The target is an anti-sigma factor antagonist from Phycisphaerae, or possibly one domain of it.

Target sequence: MQNPAKGLRISSAVREGGPVVRVSGEVDLRTSPQMRDALLRVAGKTPKRLIVDLSDVSYMDSSGVGTLVEIKRLVERSGGRLVLVGLQPRVRSVFEVTQLDRFFDIAKDINDATHL

Starting nanobody, numbered sequentially along the chain: QVQLVESGGGLVQTGDSLRLSCAASGRTLSGYLVGWFRQAPGKERELVAAILWIIGKAYYADFAKGRFTISRDNAKNMLYLRMSSLKPEDTAVYYCAAGTGLLFRKDPSKVDYWGQGTQVTVSS

Computed backbone of the complex, before any changes:
Amino acid sequence: MQNPAKGLRISSAVREGGPVVRVSGEVDLRTSPQMRDALLRVAGKTPKRLIVDLSDVSYMDSSGVGTLVEIKRLVERSGGRLVLVGLQPRVRSVFEVTQLDRFFDIAKDINDATHL
Amino acid sequence: QVQLVESGGGLVQTGDSLRLSCAASGRTLSGYLVGWFRQAPGKERELVAAILWIIGKAYYADFAKGRFTISRDNAKNMLYLRMSSLKPEDTAVYYCAAGTGLLFRKDPSKVDYWGQGTQVTVSS
């Protein structure tokens, strides 16, 4: 039996605070198109709040960050808000080093995200 | 693949300004940090400045702050470095570079693509 394929595992559900897209795995140049496509489908419904749960994302490079910037711009253009939750320490460091931690709305978890 | 081609180097005088250009081809840069490194004779290659392509946010080495400006033209797929108040210590080969790693850590091993370099010489 082969190990699970490299790539992202992505699921979505609507919760009381709006749609939640959960991303698991490593986000890099090879995998960020998967995340982009999934987020675009949800953003296309013009939600007032789109929550991206990154709690199972163990790695993210500038391609992943760039994708999130793109989605944030789209959601905000239609009057909504993008909220990121569950940043692991290594991923949070990427946001801090690039000084994009202030650019994004970031909450500890989904419950906190519903108050943004 | 990304191909990077620098131009605009040359011999200038102390105090002059010079603009370097880097033409990128092969694929979009929207997921990349793209920037400039330099290498003076006998020294290690060091970061000058980088830009997160999708939003245009710039990051500078301490020696470059206030004198150098990095910018990009998304439509033309061009990266620029405007250098002003040039000093002899700025003499180096300047390289265009692209990657998805953290170029701010001044770690050239994290660069995915290099240009061939352009010489800048600043005379007294």
């Amino acid at each position: 039996m082969q190990n699970p394929a490299k790539g992202l595992r992505i699921s979505s559900a609507v919760r009381e605070g709006g749609p939640v897209v959960r991303v698991s795995g490593e986000v890099d140049l090879r995998t960020s198109p998967q995340m982009r496509d999934a987020l675009l489908r949800v953003a296309g419904k013009t939600p007032k709040r789109l929550i991206v749960d990154l709690s199972d994302v163990s790695y993210m490079d500038s391609s992943g960050v760039g994708t999130l910037v793109e989605i944030k711009r789209l959601v905000e253009r239609s009057g909504g808000r993008l909220v990121l939750v569950g940043l692991q320490p290594r991923v949070r460091s990427v946001f801090e080093v690039t000084q994009l931690d202030r650019f994004f709305d970031i909450a500890k978890d989904i419950n906190d995200a519903t108050h943004l | 693949q990304v191909q990077l081609v620098e131009s605009g180097g040359g011999l200038v005088q102390t105090g002059d300004s010079l603009r370097l250009s880097c033409a990128a081809s092969g694929r979009t840069l929207s997921g990349y940090l793209v920037g400039w490194f330099r290498q003076a004779p006998g020294k290690e290659r060091e970061l000058v400045a980088a830009i997160l392509w999708i939003i245009g946010k710039a990051y500078y080495a301490d020696f470059a702050k206030g004198r150098f400006t990095i910018s990009r033209d998304n439509a033309k797929n061009m990266l620029y470095l405007r250098m002003s108040s040039l000093k002899p210590e700025d003499t180096a080969v300047y390289y265009c570079a692209a990657g998805t790693g953290l170029l701010f850590r001044k770690d050239p091993s994290k660069v995915d693509y290099w240009g061939q370099g352009t010489q800048v010489t600043v005379s007294s």

All structures and effects described here are predicted by modelling, and none has been checked by experiment.

## Round 1: L52I

L52I, in the binder's CDR2, ranks about level with the starting design. Isoleucine rests against target L100 just as leucine does, and binder L102 now touches that residue too. This hydrophobic spot appears to accept either shape, and the working design keeps L52.

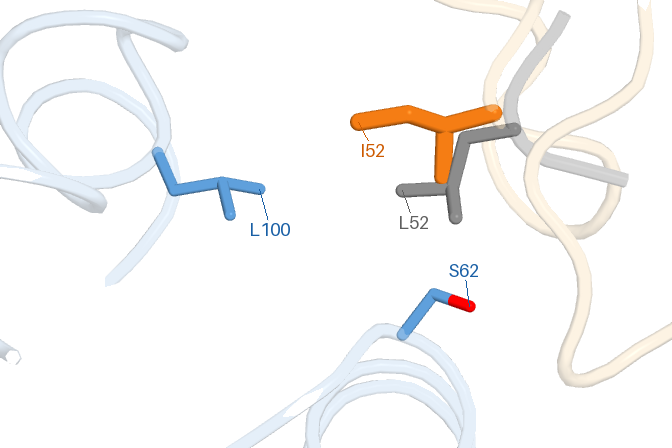
L52I beside target S62 and L100, with the old side chain in gray, the new one in orange and target residues in blue. These views use one predicted model apiece and draw its polar contacts as dashes; only those that persist from model to model count as bonds in the text.

## Round 2: L33Y

With L33Y in CDR1, the design ranks far lower. The leucine only grazes target S62, and the tyrosine variant cannot be placed reliably on the target. The ring may be too bulky here, though no dependable structure shows this. L33 stays.

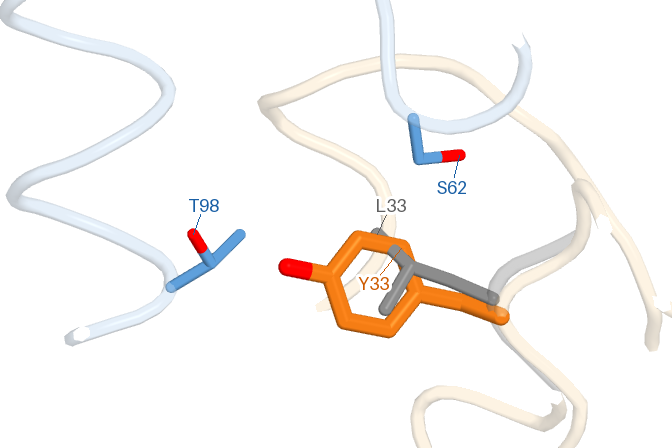
L33Y with target S62 and T98.

## Round 3: Y32I

Y32I, also in CDR1, ranks much lower. The tyrosine lies against L29 in a target loop, whereas with isoleucine the model finds no convincing arrangement of the complex. Hydrophobicity alone seems insufficient, and the broad ring may be needed to cover the leucine or support CDR1. The mutation is dropped.

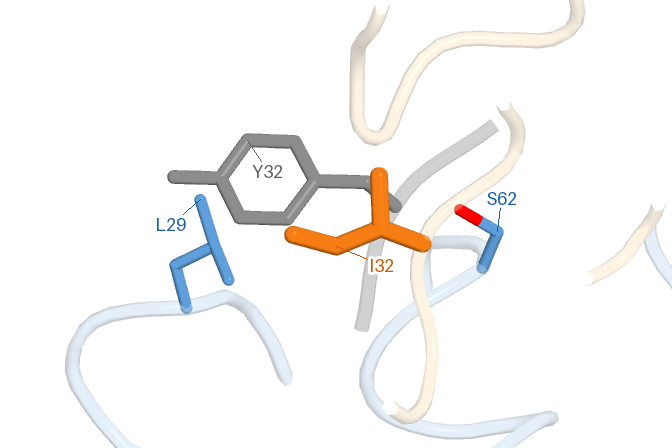
Y32I with target L29 and S62.

## Round 4: T100G

The CDR3 mutation T100G sends the design far down the ranking. Binder T100 touches target L29 and D61, hydrogen-bonds to D61, and uses its backbone to bond with target S62. With glycine, the position of the binder becomes uncertain. Removing the side chain probably both costs the D61 bond and loosens the backbone facing S62, so threonine is retained.

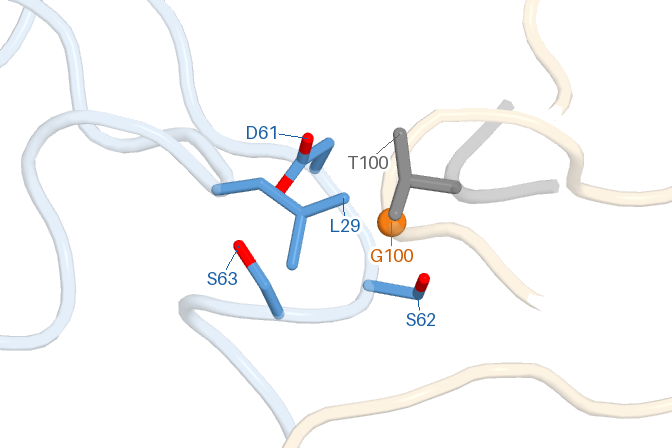
T100G with target L29, D61, S62 and S63.

## Round 5: R105I

R105I, further along CDR3, ranks higher. The arginine has no consistent contact with the target, while isoleucine settles against target T98. Binder L102 also reaches T98, and binder K106 meets target V97. A compact nonpolar side chain plausibly suits this helical surface better than a long charged one and helps its neighbours sit closer. R105I enters the working design.

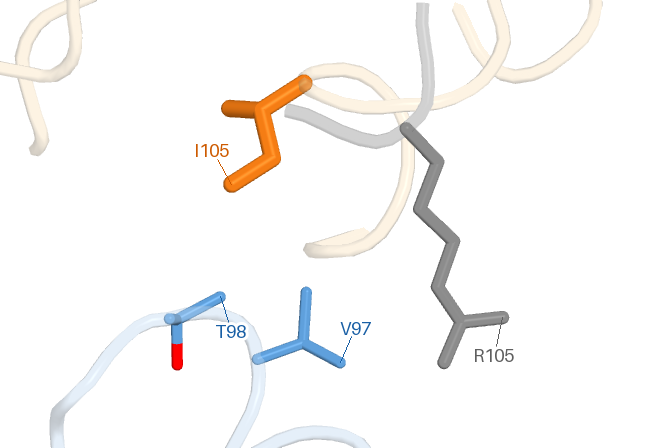
R105I with target V97 and T98, the old binder overlaid on the new pose.

## Round 6: G31A

Adding G31A in CDR1 moves the design higher. The glycine backbone hydrogen-bonds to target S62 and to the backbone of target S63. Alanine keeps the S62 bond and trades the other for close packing against S63. Its methyl group likely fills a small gap and may also steady the loop. The working design now carries G31A/R105I.

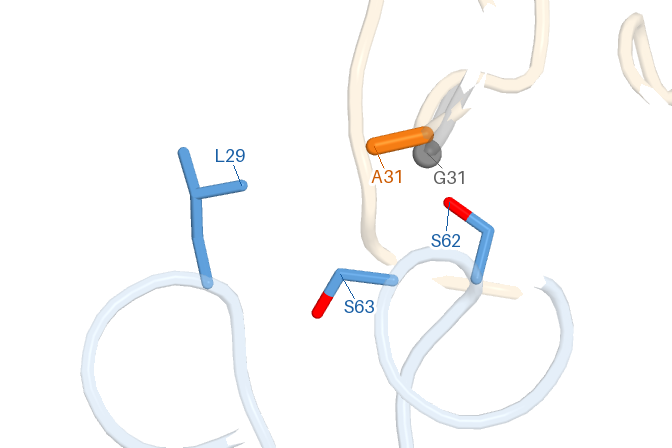
G31A with target L29, S62 and S63.

## Round 7: R27Y

R27Y leaves the ranking essentially unchanged. This CDR1 arginine just brushes target L29, and tyrosine makes no lasting contact at all. The position seems too peripheral for the swap to matter, and R27 remains.

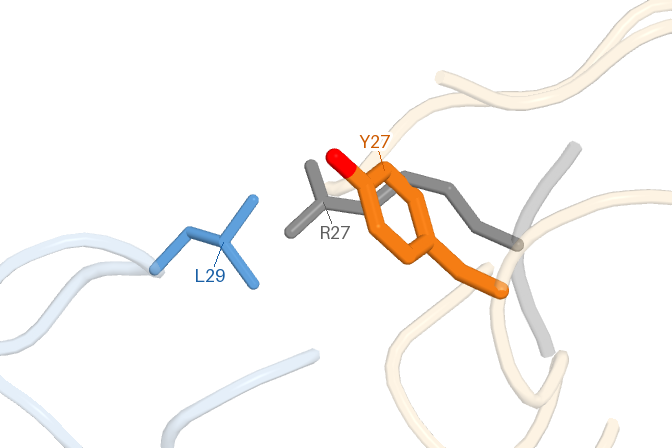
R27Y with target L29.

## Round 8: I54S

The CDR2 variant I54S ranks about the same as the working design. Isoleucine lies across target G66 and V69, and its backbone hydrogen-bonds to target R73. Serine gives up the packing but preserves the bond, which suggests that the backbone matters more here than the side chain. I54 is kept.

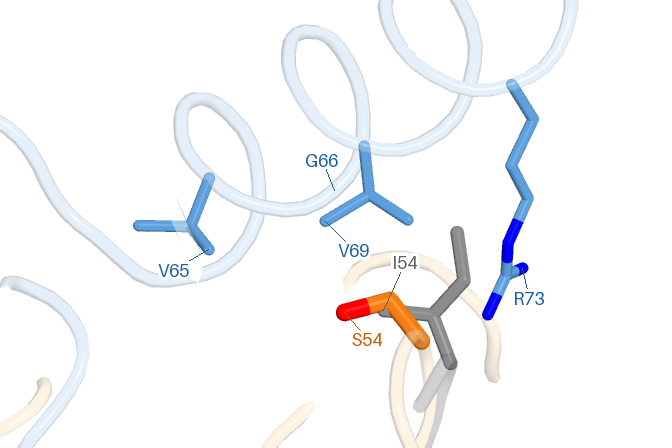
I54S with target V65, G66, V69 and R73.

## Round 9: Y59Q

Y59Q in the binder's CDR2 ranks far lower. The tyrosine leans on target T98 and hydrogen-bonds to its backbone, while glutamine only skims target V97 and T98. A regained contact between binder T100 and target L29 does not compensate. Glutamine can form hydrogen bonds, but it apparently cannot replace a rigid ring that supplies a packing surface and holds a hydroxyl in place. The tyrosine stays.

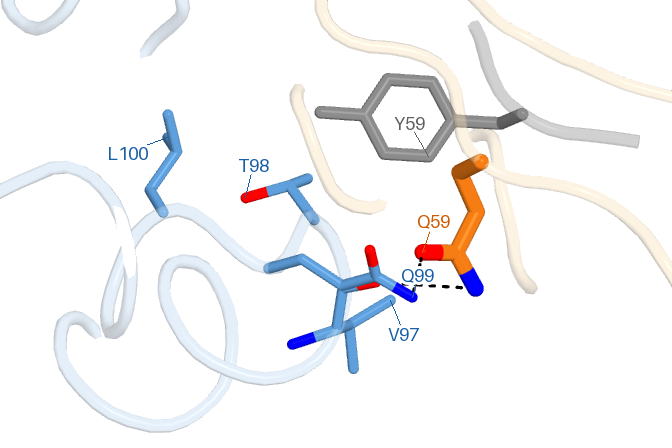
Binder Y59Q with target V97, T98, Q99 and L100.

## Round 10: I55V

Shortening a CDR2 side chain with I55V gives a lower rank. Both isoleucine and valine sit against target V69 and F103, so the contact partners do not explain the drop. Valine, smaller by a carbon, may fill this hydrophobic patch less completely. The mutation is set aside.

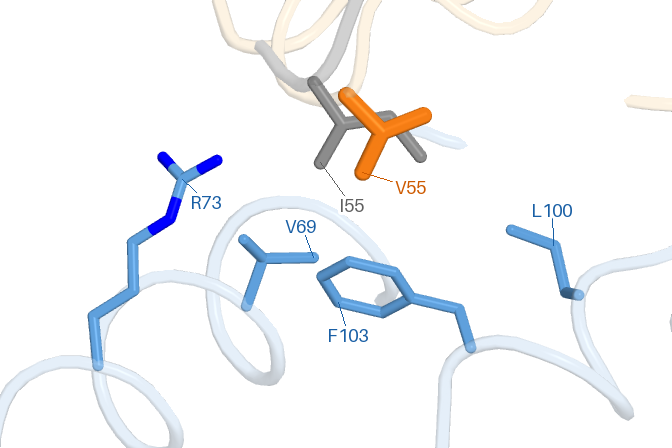
I55V with target V69, R73, L100 and F103.

## Round 11: L103I

L103I in CDR3 also ranks lower. Leucine rests on target V94, and isoleucine fails to maintain any contact with the target. The two are the same size, but isoleucine branches next to the backbone, which may keep it from reaching the valine. The working design keeps L103.

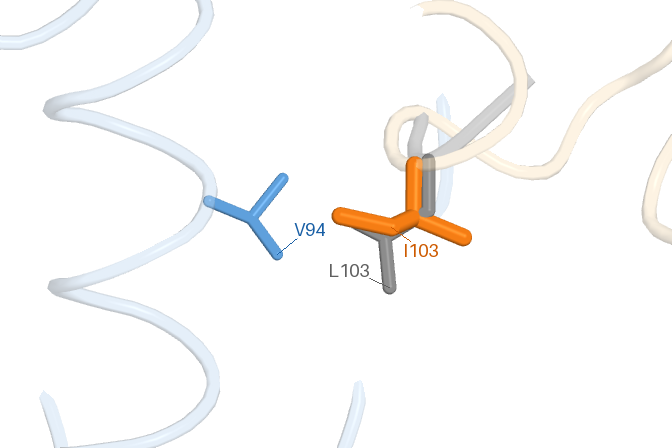
L103I with target V94.

## Round 12: G99A

The design ranks lower with G99A in CDR3. Glycine and alanine both make only a glancing contact with target S62, so the interface offers no clear explanation. The loop may need glycine's backbone freedom, or lack room for a methyl group, just ahead of binder T100. G99 is retained.

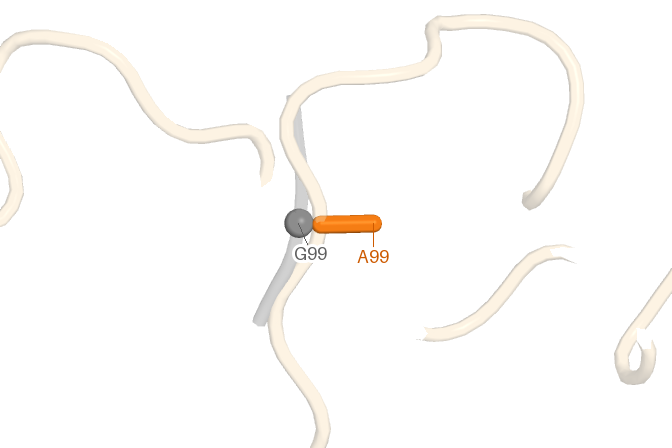
G99A, with no target residue near enough to be drawn.

## Round 13: L102Y

L102Y, in the middle of CDR3, ranks much lower. The leucine nestles among target D61, S62, V94, T98 and L100, of which tyrosine keeps only V94. Elsewhere, binder I55 loses target F103, binder L103 loses target V94, and binder K106 loses target V97. Such widespread losses suggest that the ring does not fit the leucine's space and displaces the binder. L102 stays.

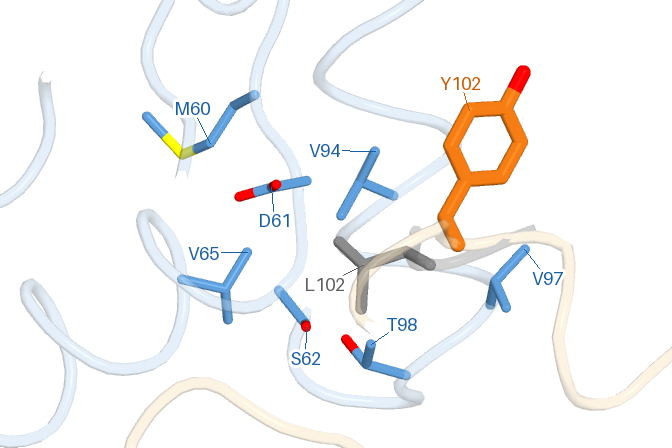
L102Y with target M60, D61, S62, V65, V94, V97 and T98.

## Round 14: G101D

G101D, the neighbouring CDR3 mutation, ranks higher. Glycine makes only faint contact with target Y59 and D61, whereas aspartate hydrogen-bonds to target Y59. A carboxylate is a good acceptor for a tyrosine hydroxyl, and the new bond probably outweighs any repulsion from the nearby target D61. The working design becomes G31A/G101D/R105I.

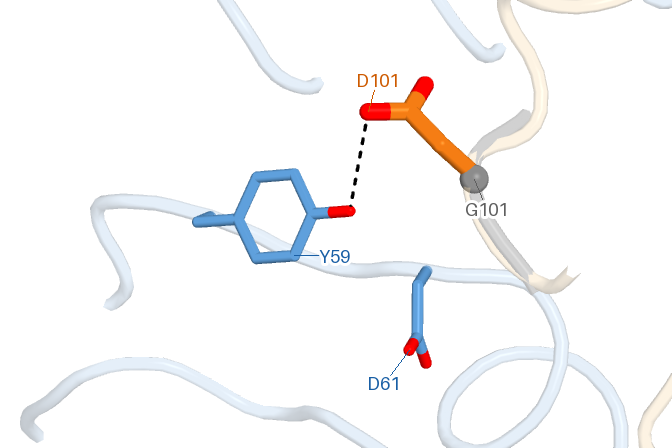
G101D with target Y59 and D61.

## Round 15: I55N

With I55N in CDR2, the design ranks far lower. Isoleucine's packing against target V69 and F103 gives way to slight contact with target V69 and R73, and the bond from binder D101 to target Y59 disappears. A polar amide is a poor partner for a hydrophobic patch. Together with the milder drop for valine, this suggests that both nonpolar character and size count here. I55 is kept.

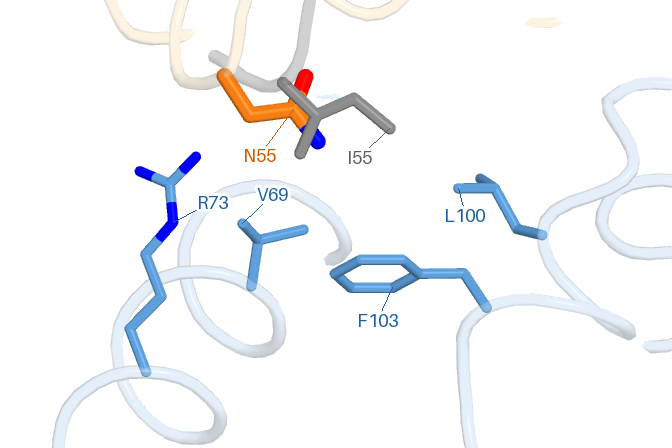
I55N with target V69, R73, L100 and F103.

## Round 16: T100G

Applied to the current working design, T100G again ranks far lower. This time the complex can be modelled: glycine keeps the backbone-to-backbone bond with target S62, but the other bond to S62 and the contacts with target D61 are gone. Binder A31 loses its packing against target S63, and binder I54 loses target V69 and R73.

Binder L102 and L103 pick up target V65 and V97 respectively, while binder K110 comes close to the like-charged target R90. These shifts suggest that threonine helps position the whole binder, and it stays.

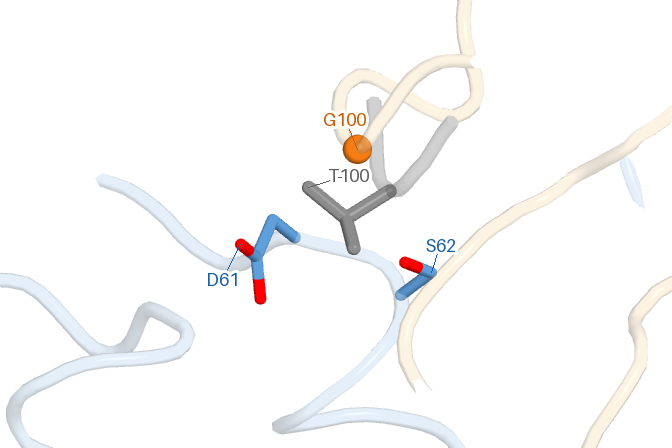
T100G with target D61 and S62.

## What the target wants

The best design is G31A/G101D/R105I, which ranks far higher than the starting nanobody and has a confidently predicted interface.

Final sequence: QVQLVESGGGLVQTGDSLRLSCAASGRTLSAYLVGWFRQAPGKERELVAAILWIIGKAYYADFAKGRFTISRDNAKNMLYLRMSSLKPEDTAVYYCAAGTDLLFIKDPSKVDYWGQGTQVTVSS

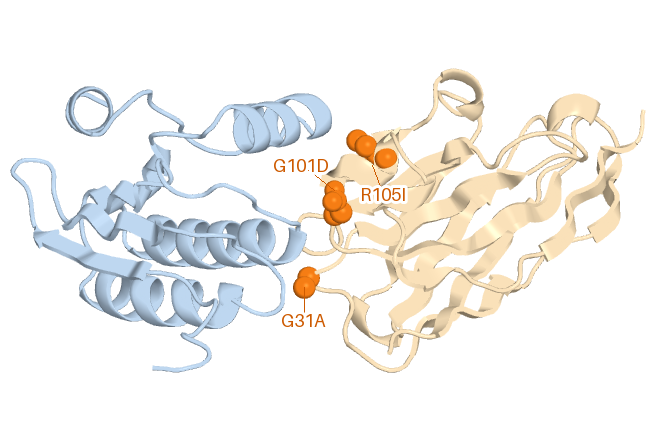
The final complex, with the target in pale blue, the binder in pale orange and the mutated side chains as orange spheres.

Around target Y59 to S63, the predictions favor small side chains and well-placed hydrogen bonds. Binder T100 anchors this region through target D61 and S62, binder D101 bonds to target Y59, and binder A31 fits against target S63.

On the target's helices, they favor aliphatic side chains of the right shape. Binder L102 sits centrally between target S62, V94 and T98, binder L103 covers target V94, and binder I55 covers target V69 and F103. Binder I105, first seen against target T98, lies beside binder K106 on target V97 in the final model. Binder Y59 is best left as tyrosine for its packing and bond to target T98. Binder K57 bonds to target Q99, although no round varies it.

Binder positions 27, 52 and 54 tolerate the substitutions tried, with the backbone bond from 54 to target R73 preserved. The predictions argue most strongly against tyrosine at binder positions 33 or 102, glycine at 100, asparagine at 55, and the tested replacements for the binder's rings at 32 and 59. Even conservative changes to binder I55, G99 and L103 rank lower, so a close fit appears to matter as much as the general class of side chain.